# Mutations in a minibinder against a Bacteroidales acyltransferase

The target was a phospholipid/glycerol acyltransferase domain-containing protein from Bacteroidales.

Target sequence: MSTQIAKFLLQKVLGWHFTEGEDSIPSEKKALFLFAPHTSIWDFVIGFLYFRSLGGKLHIMIKKEAFKGALGTLLKKLGAFPIDRKNPSGALIPLIHEINRSDSFYLVVCPEGTRKPIHRWKTGYHTIAEQTGIPVFLSHADYRKKEIGYGRPFPLTLDARKDTEQIQQKYKEMKLVGLRPGGYVTE

Starting binder sequence: DELEELGRMFLELMEMIEDTSLKEFTKKLKKYQKEVKKNFSSENQKFADEIFDFMLDFKKAFIDDDQ

Structure prediction before any mutation:
Amino acid sequence: MSTQIAKFLLQKVLGWHFTEGEDSIPSEKKALFLFAPHTSIWDFVIGFLYFRSLGGKLHIMIKKEAFKGALGTLLKKLGAFPIDRKNPSGALIPLIHEINRSDSFYLVVCPEGTRKPIHRWKTGYHTIAEQTGIPVFLSHADYRKKEIGYGRPFPLTLDARKDTEQIQQKYKEMKLVGLRPGGYVTE
Amino acid sequence: DELEELGRMFLELMEMIEDTSLKEFTKKLKKYQKEVKKNFSSENQKFADEIFDFMLDFKKAFIDDDQ
């Protein structure tokens, strides 16, 4: 799907707008965009259209378990690749090496969206960021405002568990409104 | 114009995702494909084909995810 079509569908047809200044790739030459879908395949559609609309060459990393059935077929067509959270060395080491060799590299990481605590995020986002030094952006979508953006960098430490807990708290503080009509929060 | 009509087709297909069968969805999608082939410029036919391919893949993925 071309950048023009993705932008048209998201902005003109679905009525979404982009956070100010976040309608193109950021000034950083390399970045990891953390995008946390919260229980719905619709989050993949909105996120995909947004990141496709930014232009440039984006890479998408999604948990291996998502690559089954028709969802797996769709994800492969979108250019996503699987990560085995229990054995990341097979994919993470080559990916880290490619990031370190590249002049520019943009990666969307879609961790498992659940109602459960996210301290079990096994997507490898923290290892990638730690080993490459690239910034991690907290990307967001708000269905009440119909606003989506790649966000701002979150300063990581060497403590992946505490960083992930703080990131989860940041997402809670954003008070993002879910997709389903009965789940929308009034302002 | 043709892009506005394509947007309308996309929205109607999106509204059908949750409450139709794959057979019903595909029937509606194929009806739109015929209308686009008959009435749209070749450039906008290419845009429409990309959207319809995506929508079909998304419908299939939605059915699997809803399990």

All structures and effects on binding were computed rather than measured, and they may be mistaken.

## Step 1: A61->P/D64->M

The binder mutations A61->P/D64->M were predicted to be harmful, and the starting design remained the incumbent. A61, in the binder's third helix, had rested against target L71 and L74, while D64, in the following loop, had hydrogen-bonded to the backbone of target A70. The variant could not be placed reliably. Proline may have disrupted the helix, and methionine cannot replace that hydrogen bond, but the two effects were not separated.

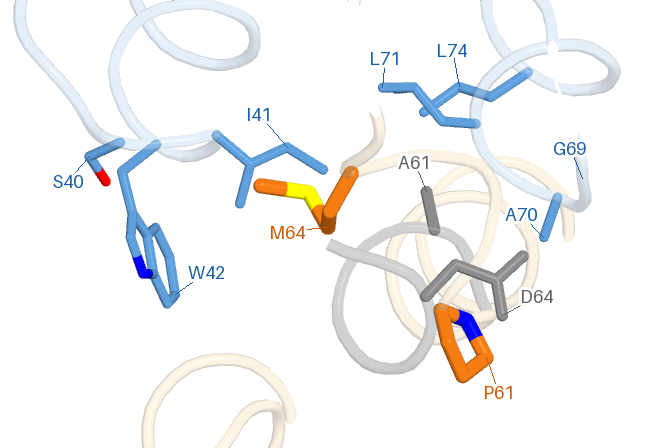
A61->P/D64->M near target A70, L71 and L74, with the variant laid onto the earlier pose, old side chains in gray, new ones in orange and target residues in blue. Only one of the repeated predictions is pictured each time, with dashes for its possible hydrogen bonds; a bond that most other predictions lack is treated as absent in the text.

## Step 2: L11->K

With L11->K, predicted affinity rose, and the variant became the incumbent. In the binder's first helix, leucine had only grazed target V13 and L14, whereas lysine lay against V13. Its long carbon chain could plausibly cover the edge of a hydrophobic patch while leaving the charged tip in water.

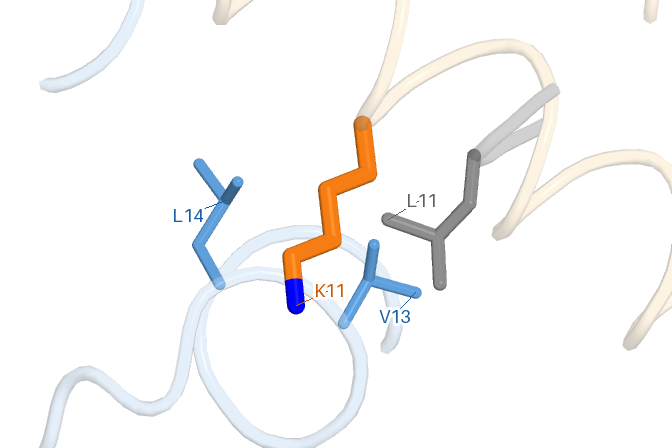
L11->K beside target V13 and L14.

## Step 3: F10->H/I63->H

F10->H/I63->H was predicted to bind far more weakly and was rejected. The binder's F10 had reached from the first helix to target L9, L14 and L49; histidine met only V13, and the binder shifted. Loop position 63 had no lasting target contact with either side chain. Placing a smaller, polar ring among leucines was therefore the likelier cause, although it was not tested alone.

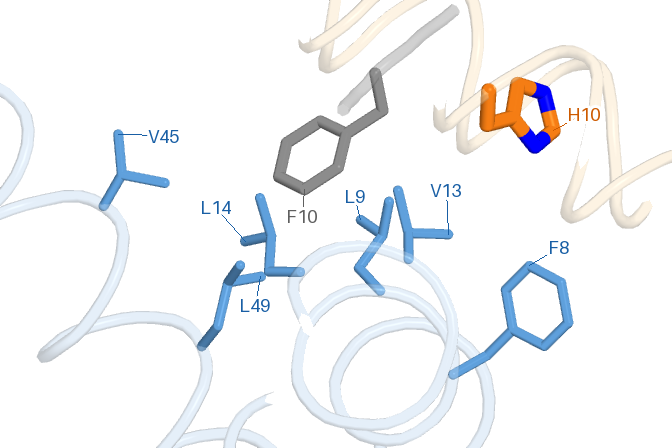
F10->H among target L9, V13, L14 and L49.

## Step 4: A61->L

A61->L was predicted to be harmless but no help, so the incumbent stood. The larger side chain exchanged target L71 for target I62. Elsewhere, gains such as binder F10 against target V45 came with losses such as binder F54 against target L74, and these may have cancelled out.

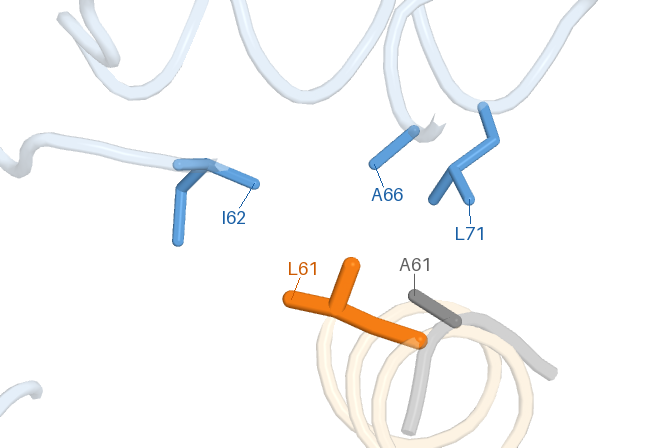
A61->L near target I62, A66 and L71.

## Step 5: K11->E

The modelled interaction got weaker with K11->E, which was discarded. Glutamate only brushed target V13, the binder moved, and its F10 lost target L9 and L14. A shorter, negatively charged side chain may have suited this hydrophobic edge less well than lysine did.

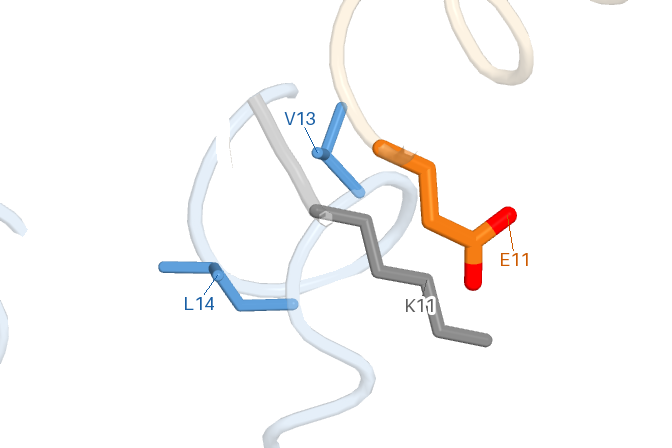
K11->E beside target V13 and L14.

## Step 6: G7->Y/Q67->E

By the model, G7->Y/Q67->E was much less likely to bind, and neither mutation was kept. G7, in the binder's first helix, had sat just within reach of target F8, L9 and V13, while the terminal Q67 had made no sustained contact. No dependable arrangement of the complex emerged. Tyrosine may have been too bulky for the space above the glycine, though a contribution from the added charge could not be excluded.

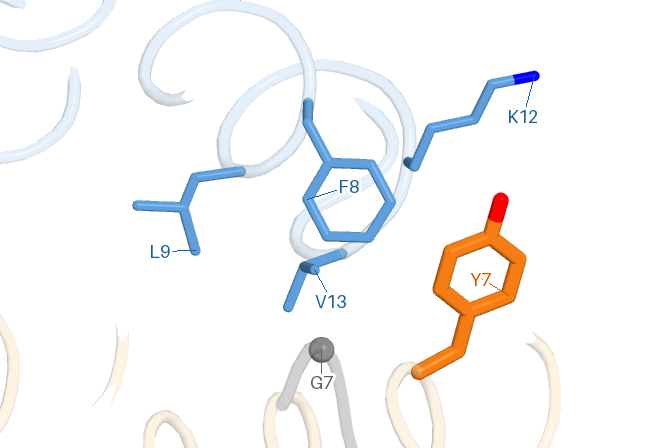
G7->Y near target F8, L9, K12 and V13.

## Step 7: I51->F/Q67->E

Predicted affinity fell with I51->F/Q67->E, leaving the incumbent in place. Phenylalanine in the binder's third helix still touched target L9, as isoleucine had, and position 67 stayed clear of the target. However, the binder shifted, and its L3, F10 and K11 lost target F8, L14 and V13, respectively. The larger ring may have displaced the first helix, but its effect was not isolated.

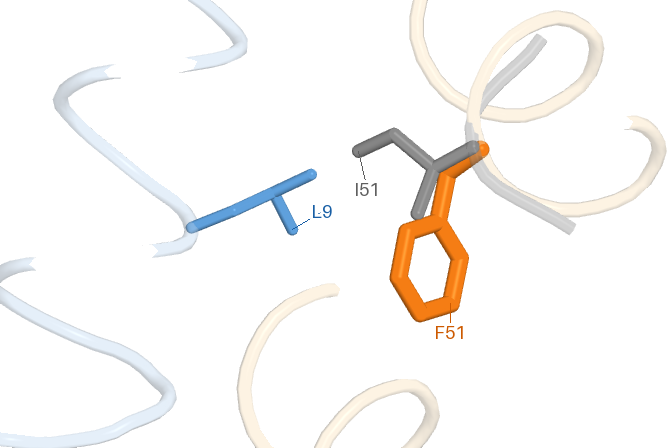
I51->F beside target L9, with the old binder laid onto the new pose.

## Step 8: E18->I/F54->M

E18->I/F54->M was predicted to be very harmful and was dropped. E18, in the loop after the binder's first helix, had lain against target W42, and F54, in the third helix, had bridged target F48, L74 and L78. The variant's position on the target was uncertain. Losing either the loop's charge or the broad aromatic face could have been responsible.

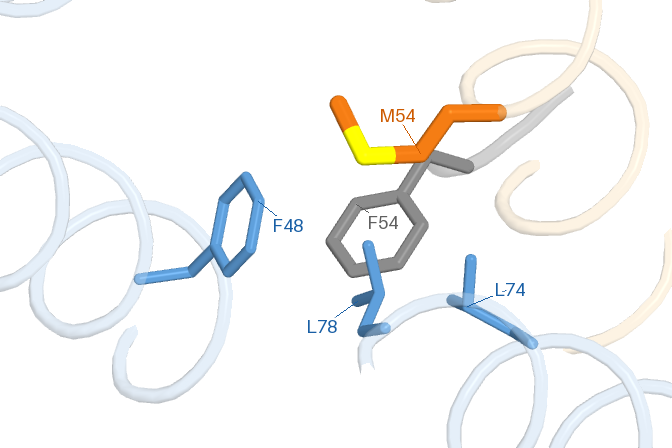
F54->M among target F48, L74 and L78.

## Step 9: E18->D/D65->N

The pair E18->D/D65->N was predicted to bind more weakly and was not retained. Aspartate kept the charge at binder position 18 but no longer held contact with target W42. In the binder's terminal loop, D65 had skimmed target R115, whereas asparagine met target I41 in a shifted pose. Shortening one acid and neutralizing another near an arginine were both plausible costs.

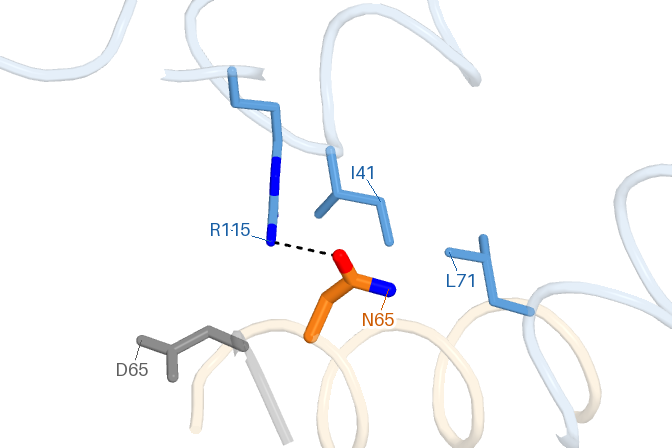
D65->N near target I41 and R115, with the old binder laid onto the new pose.

## Step 10: F62->W

F62->W made binding less likely, by the model, and the incumbent was unchanged. Phenylalanine, at the end of the binder's third helix, had only lightly met target I41; tryptophan engaged both I41 and W42. The added contact did not explain the outcome, although an accompanying shift of the binder suggested that the larger ring was awkward to accommodate.

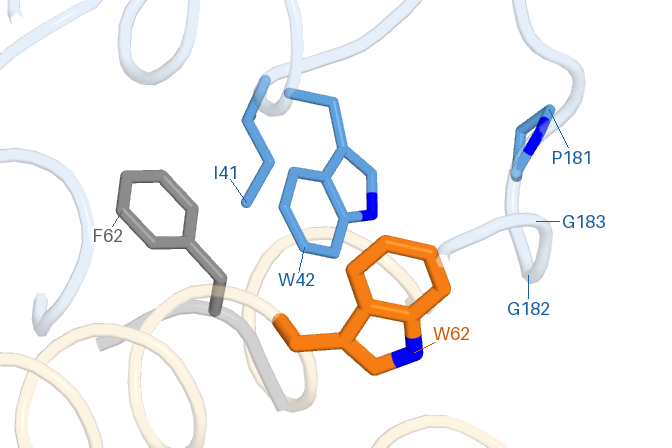
F62->W beside target I41 and W42, with the old binder laid onto the new pose.

## Step 11: K11->G

Predicted affinity was essentially unchanged by K11->G, and lysine was kept. Glycine made little contact with target V13. As the binder shifted, its F10 lost target L9 and L14, while its E18 gained a hydrogen bond to target W42. Glutamate at position 11 had caused a similar rearrangement with a poorer result, so the contacts did not account for the difference, and lysine's hold on V13 appeared dispensable.

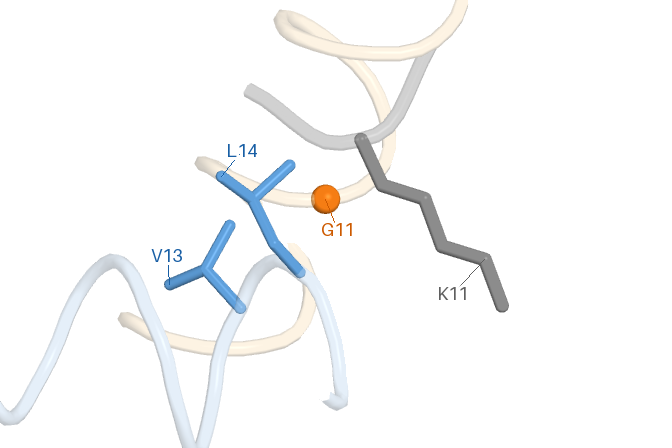
K11->G beside target V13 and L14.

## Step 12: L3->E/E18->Q

With L3->E/E18->Q, the modelled interaction got much weaker, and the variant was set aside. Binder position 3, early in the first helix, still touched target F8, and position 18 still touched target W42. The explanation may thus have been chemical: a charge now lay against a hydrophobic ring, and the loop had lost an acid that formed a salt bridge with target R180 in the starting design. Neither mutation was tested singly.

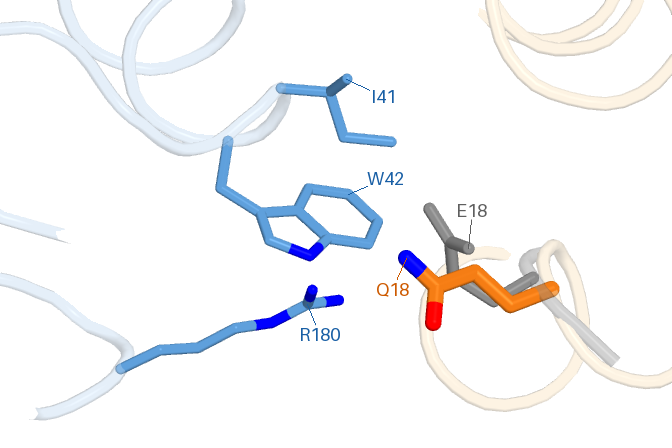
E18->Q near target I41, W42 and R180, with the old binder laid onto the new pose.

## Step 13: F10->W/Q67->A

Predicted affinity fell sharply with F10->W/Q67->A, so neither was carried forward. Tryptophan retained target L9, L14 and L49 and added V13, while binder position 67 remained out of contact. These contacts offered no explanation. Taken with the histidine variant, the result hinted that the site suited phenylalanine's size and wholly nonpolar ring, though both tests included a second mutation.

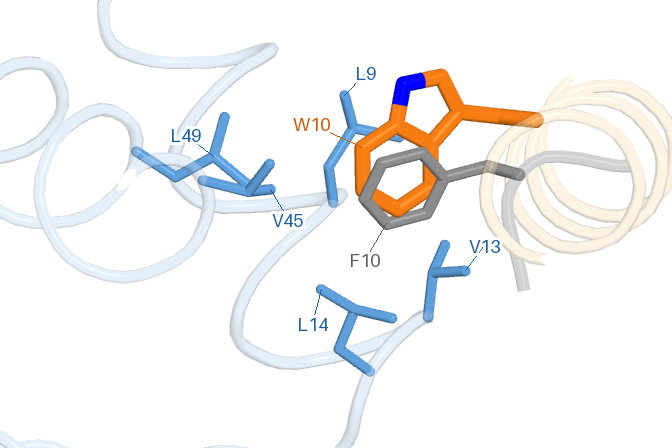
F10->W among target L9, V13, L14 and L49.

## Step 14: E18->F

On its own, E18->F was predicted to be very harmful and was rejected. Phenylalanine kept contact with target W42 and added I41, so hydrophobic contact apparently could not substitute for glutamate. A need for both negative charge and reach near target R180 would fit all four replacements tried at this binder position, although only this one was isolated.

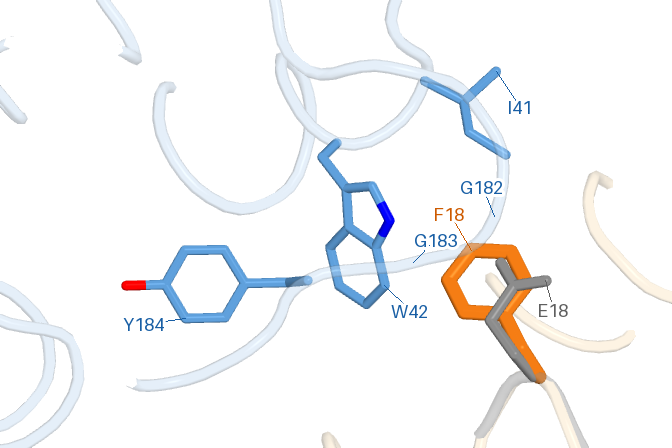
E18->F near target I41 and W42, with the old binder laid onto the new pose.

## Step 15: D57->Q/K60->M

D57->Q/K60->M was predicted to bind far more tightly and became the incumbent. In the binder's third helix, D57 had scarcely reached target L74, and K60 had lacked a stable partner. Glutamine now lay against target L71, L74 and L75, and methionine against L71. Nearby, binder F58 gained target I60, although binder F54 lost L74. Replacing two charges with neutral side chains probably let the helix settle against this leucine-rich surface, but the credit belonged to the pair.

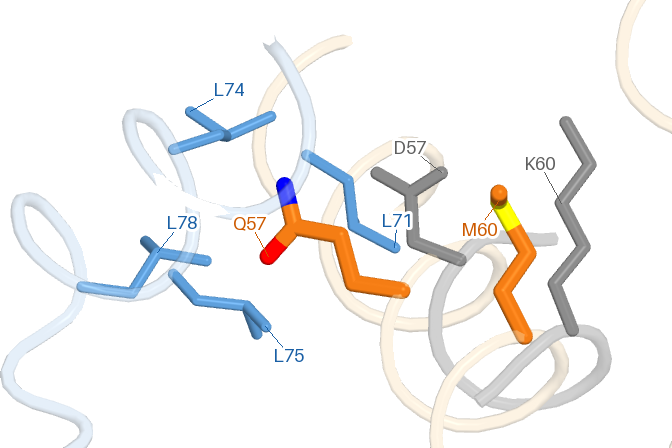
D57->Q/K60->M against target L71, L74, L75 and L78.

## Step 16: F58->M

The modelled interaction got stronger with F58->M, which was adopted into the incumbent. In the binder's third helix, methionine preserved phenylalanine's contacts with target F44 and I60 and also reached target I62, while binder M55 gained target V45. A flexible hydrophobic chain may have followed this surface more closely than a rigid ring could.

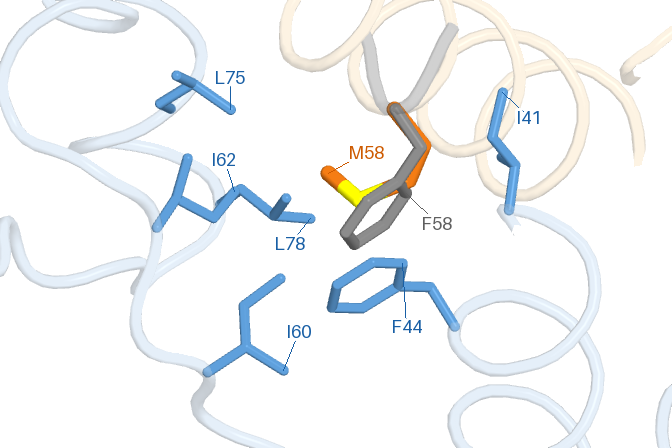
F58->M among target F44, I60 and I62.

## Step 17: S42->P

S42->P left predicted affinity about where it was and was not adopted. Neither residue maintained contact with the target. The position lay at the start of the binder's third helix, where proline is often tolerated.

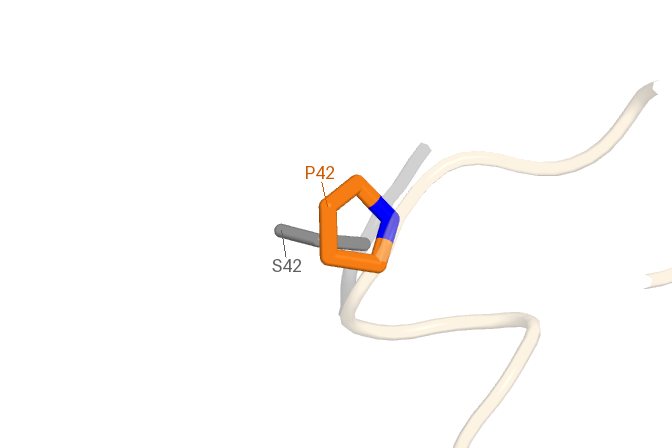
S42->P, with no target residue close enough to be drawn.

## The final design and the target's preferences

The best design came from step 16 and carried L11->K/D57->Q/F58->M/K60->M. Its interface was modelled with confidence, and it was predicted to bind far more tightly than the starting design.

Final binder sequence: DELEELGRMFKELMEMIEDTSLKEFTKKLKKYQKEVKKNFSSENQKFADEIFDFMLQMKMAFIDDDQ

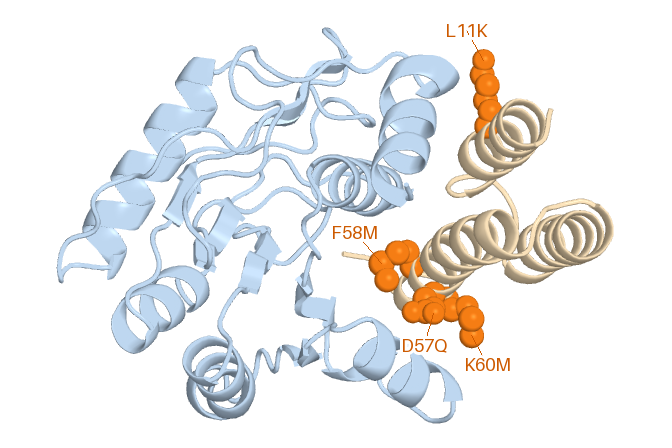
The whole final complex, with the target in pale blue, the binder in pale orange and the side chains that differ from the start as orange spheres.

The predictions favored a largely hydrophobic face built from two binder helices. On the first, L3 met target I5 and F8, F10 met target L9, L14, V45 and L49, and M14 met target W42. On the third, F47 covered target I5 and A6, I51 met target F48 and L49, and F54 spanned target F44, V45, F48 and L78. Further along, the preference was for neutral, flexible side chains: Q57 and M60 together over the target's L71 and L74 patch, and M58 against target F44, I60 and I62.

At the margins, the predictions favored glutamate at binder position 18, which formed a salt bridge with target R180 in the final model, and lysine or glycine over glutamate at position 11. Binder D19, E50 and D65 also paired with target R180, R52 and R115, respectively, though none was tested alone.

The predictions argued against aromatic bulk at binder position 18 and tryptophan at 62. Less certainly, because the mutations came in pairs, they disfavored larger rings at 7, 10 and 51, histidine at 10, an acid at 3, methionine at 54 and proline at 61. Added contact alone was a poor guide to predicted affinity, which seemed to depend more on matching each side chain's shape and charge to its site.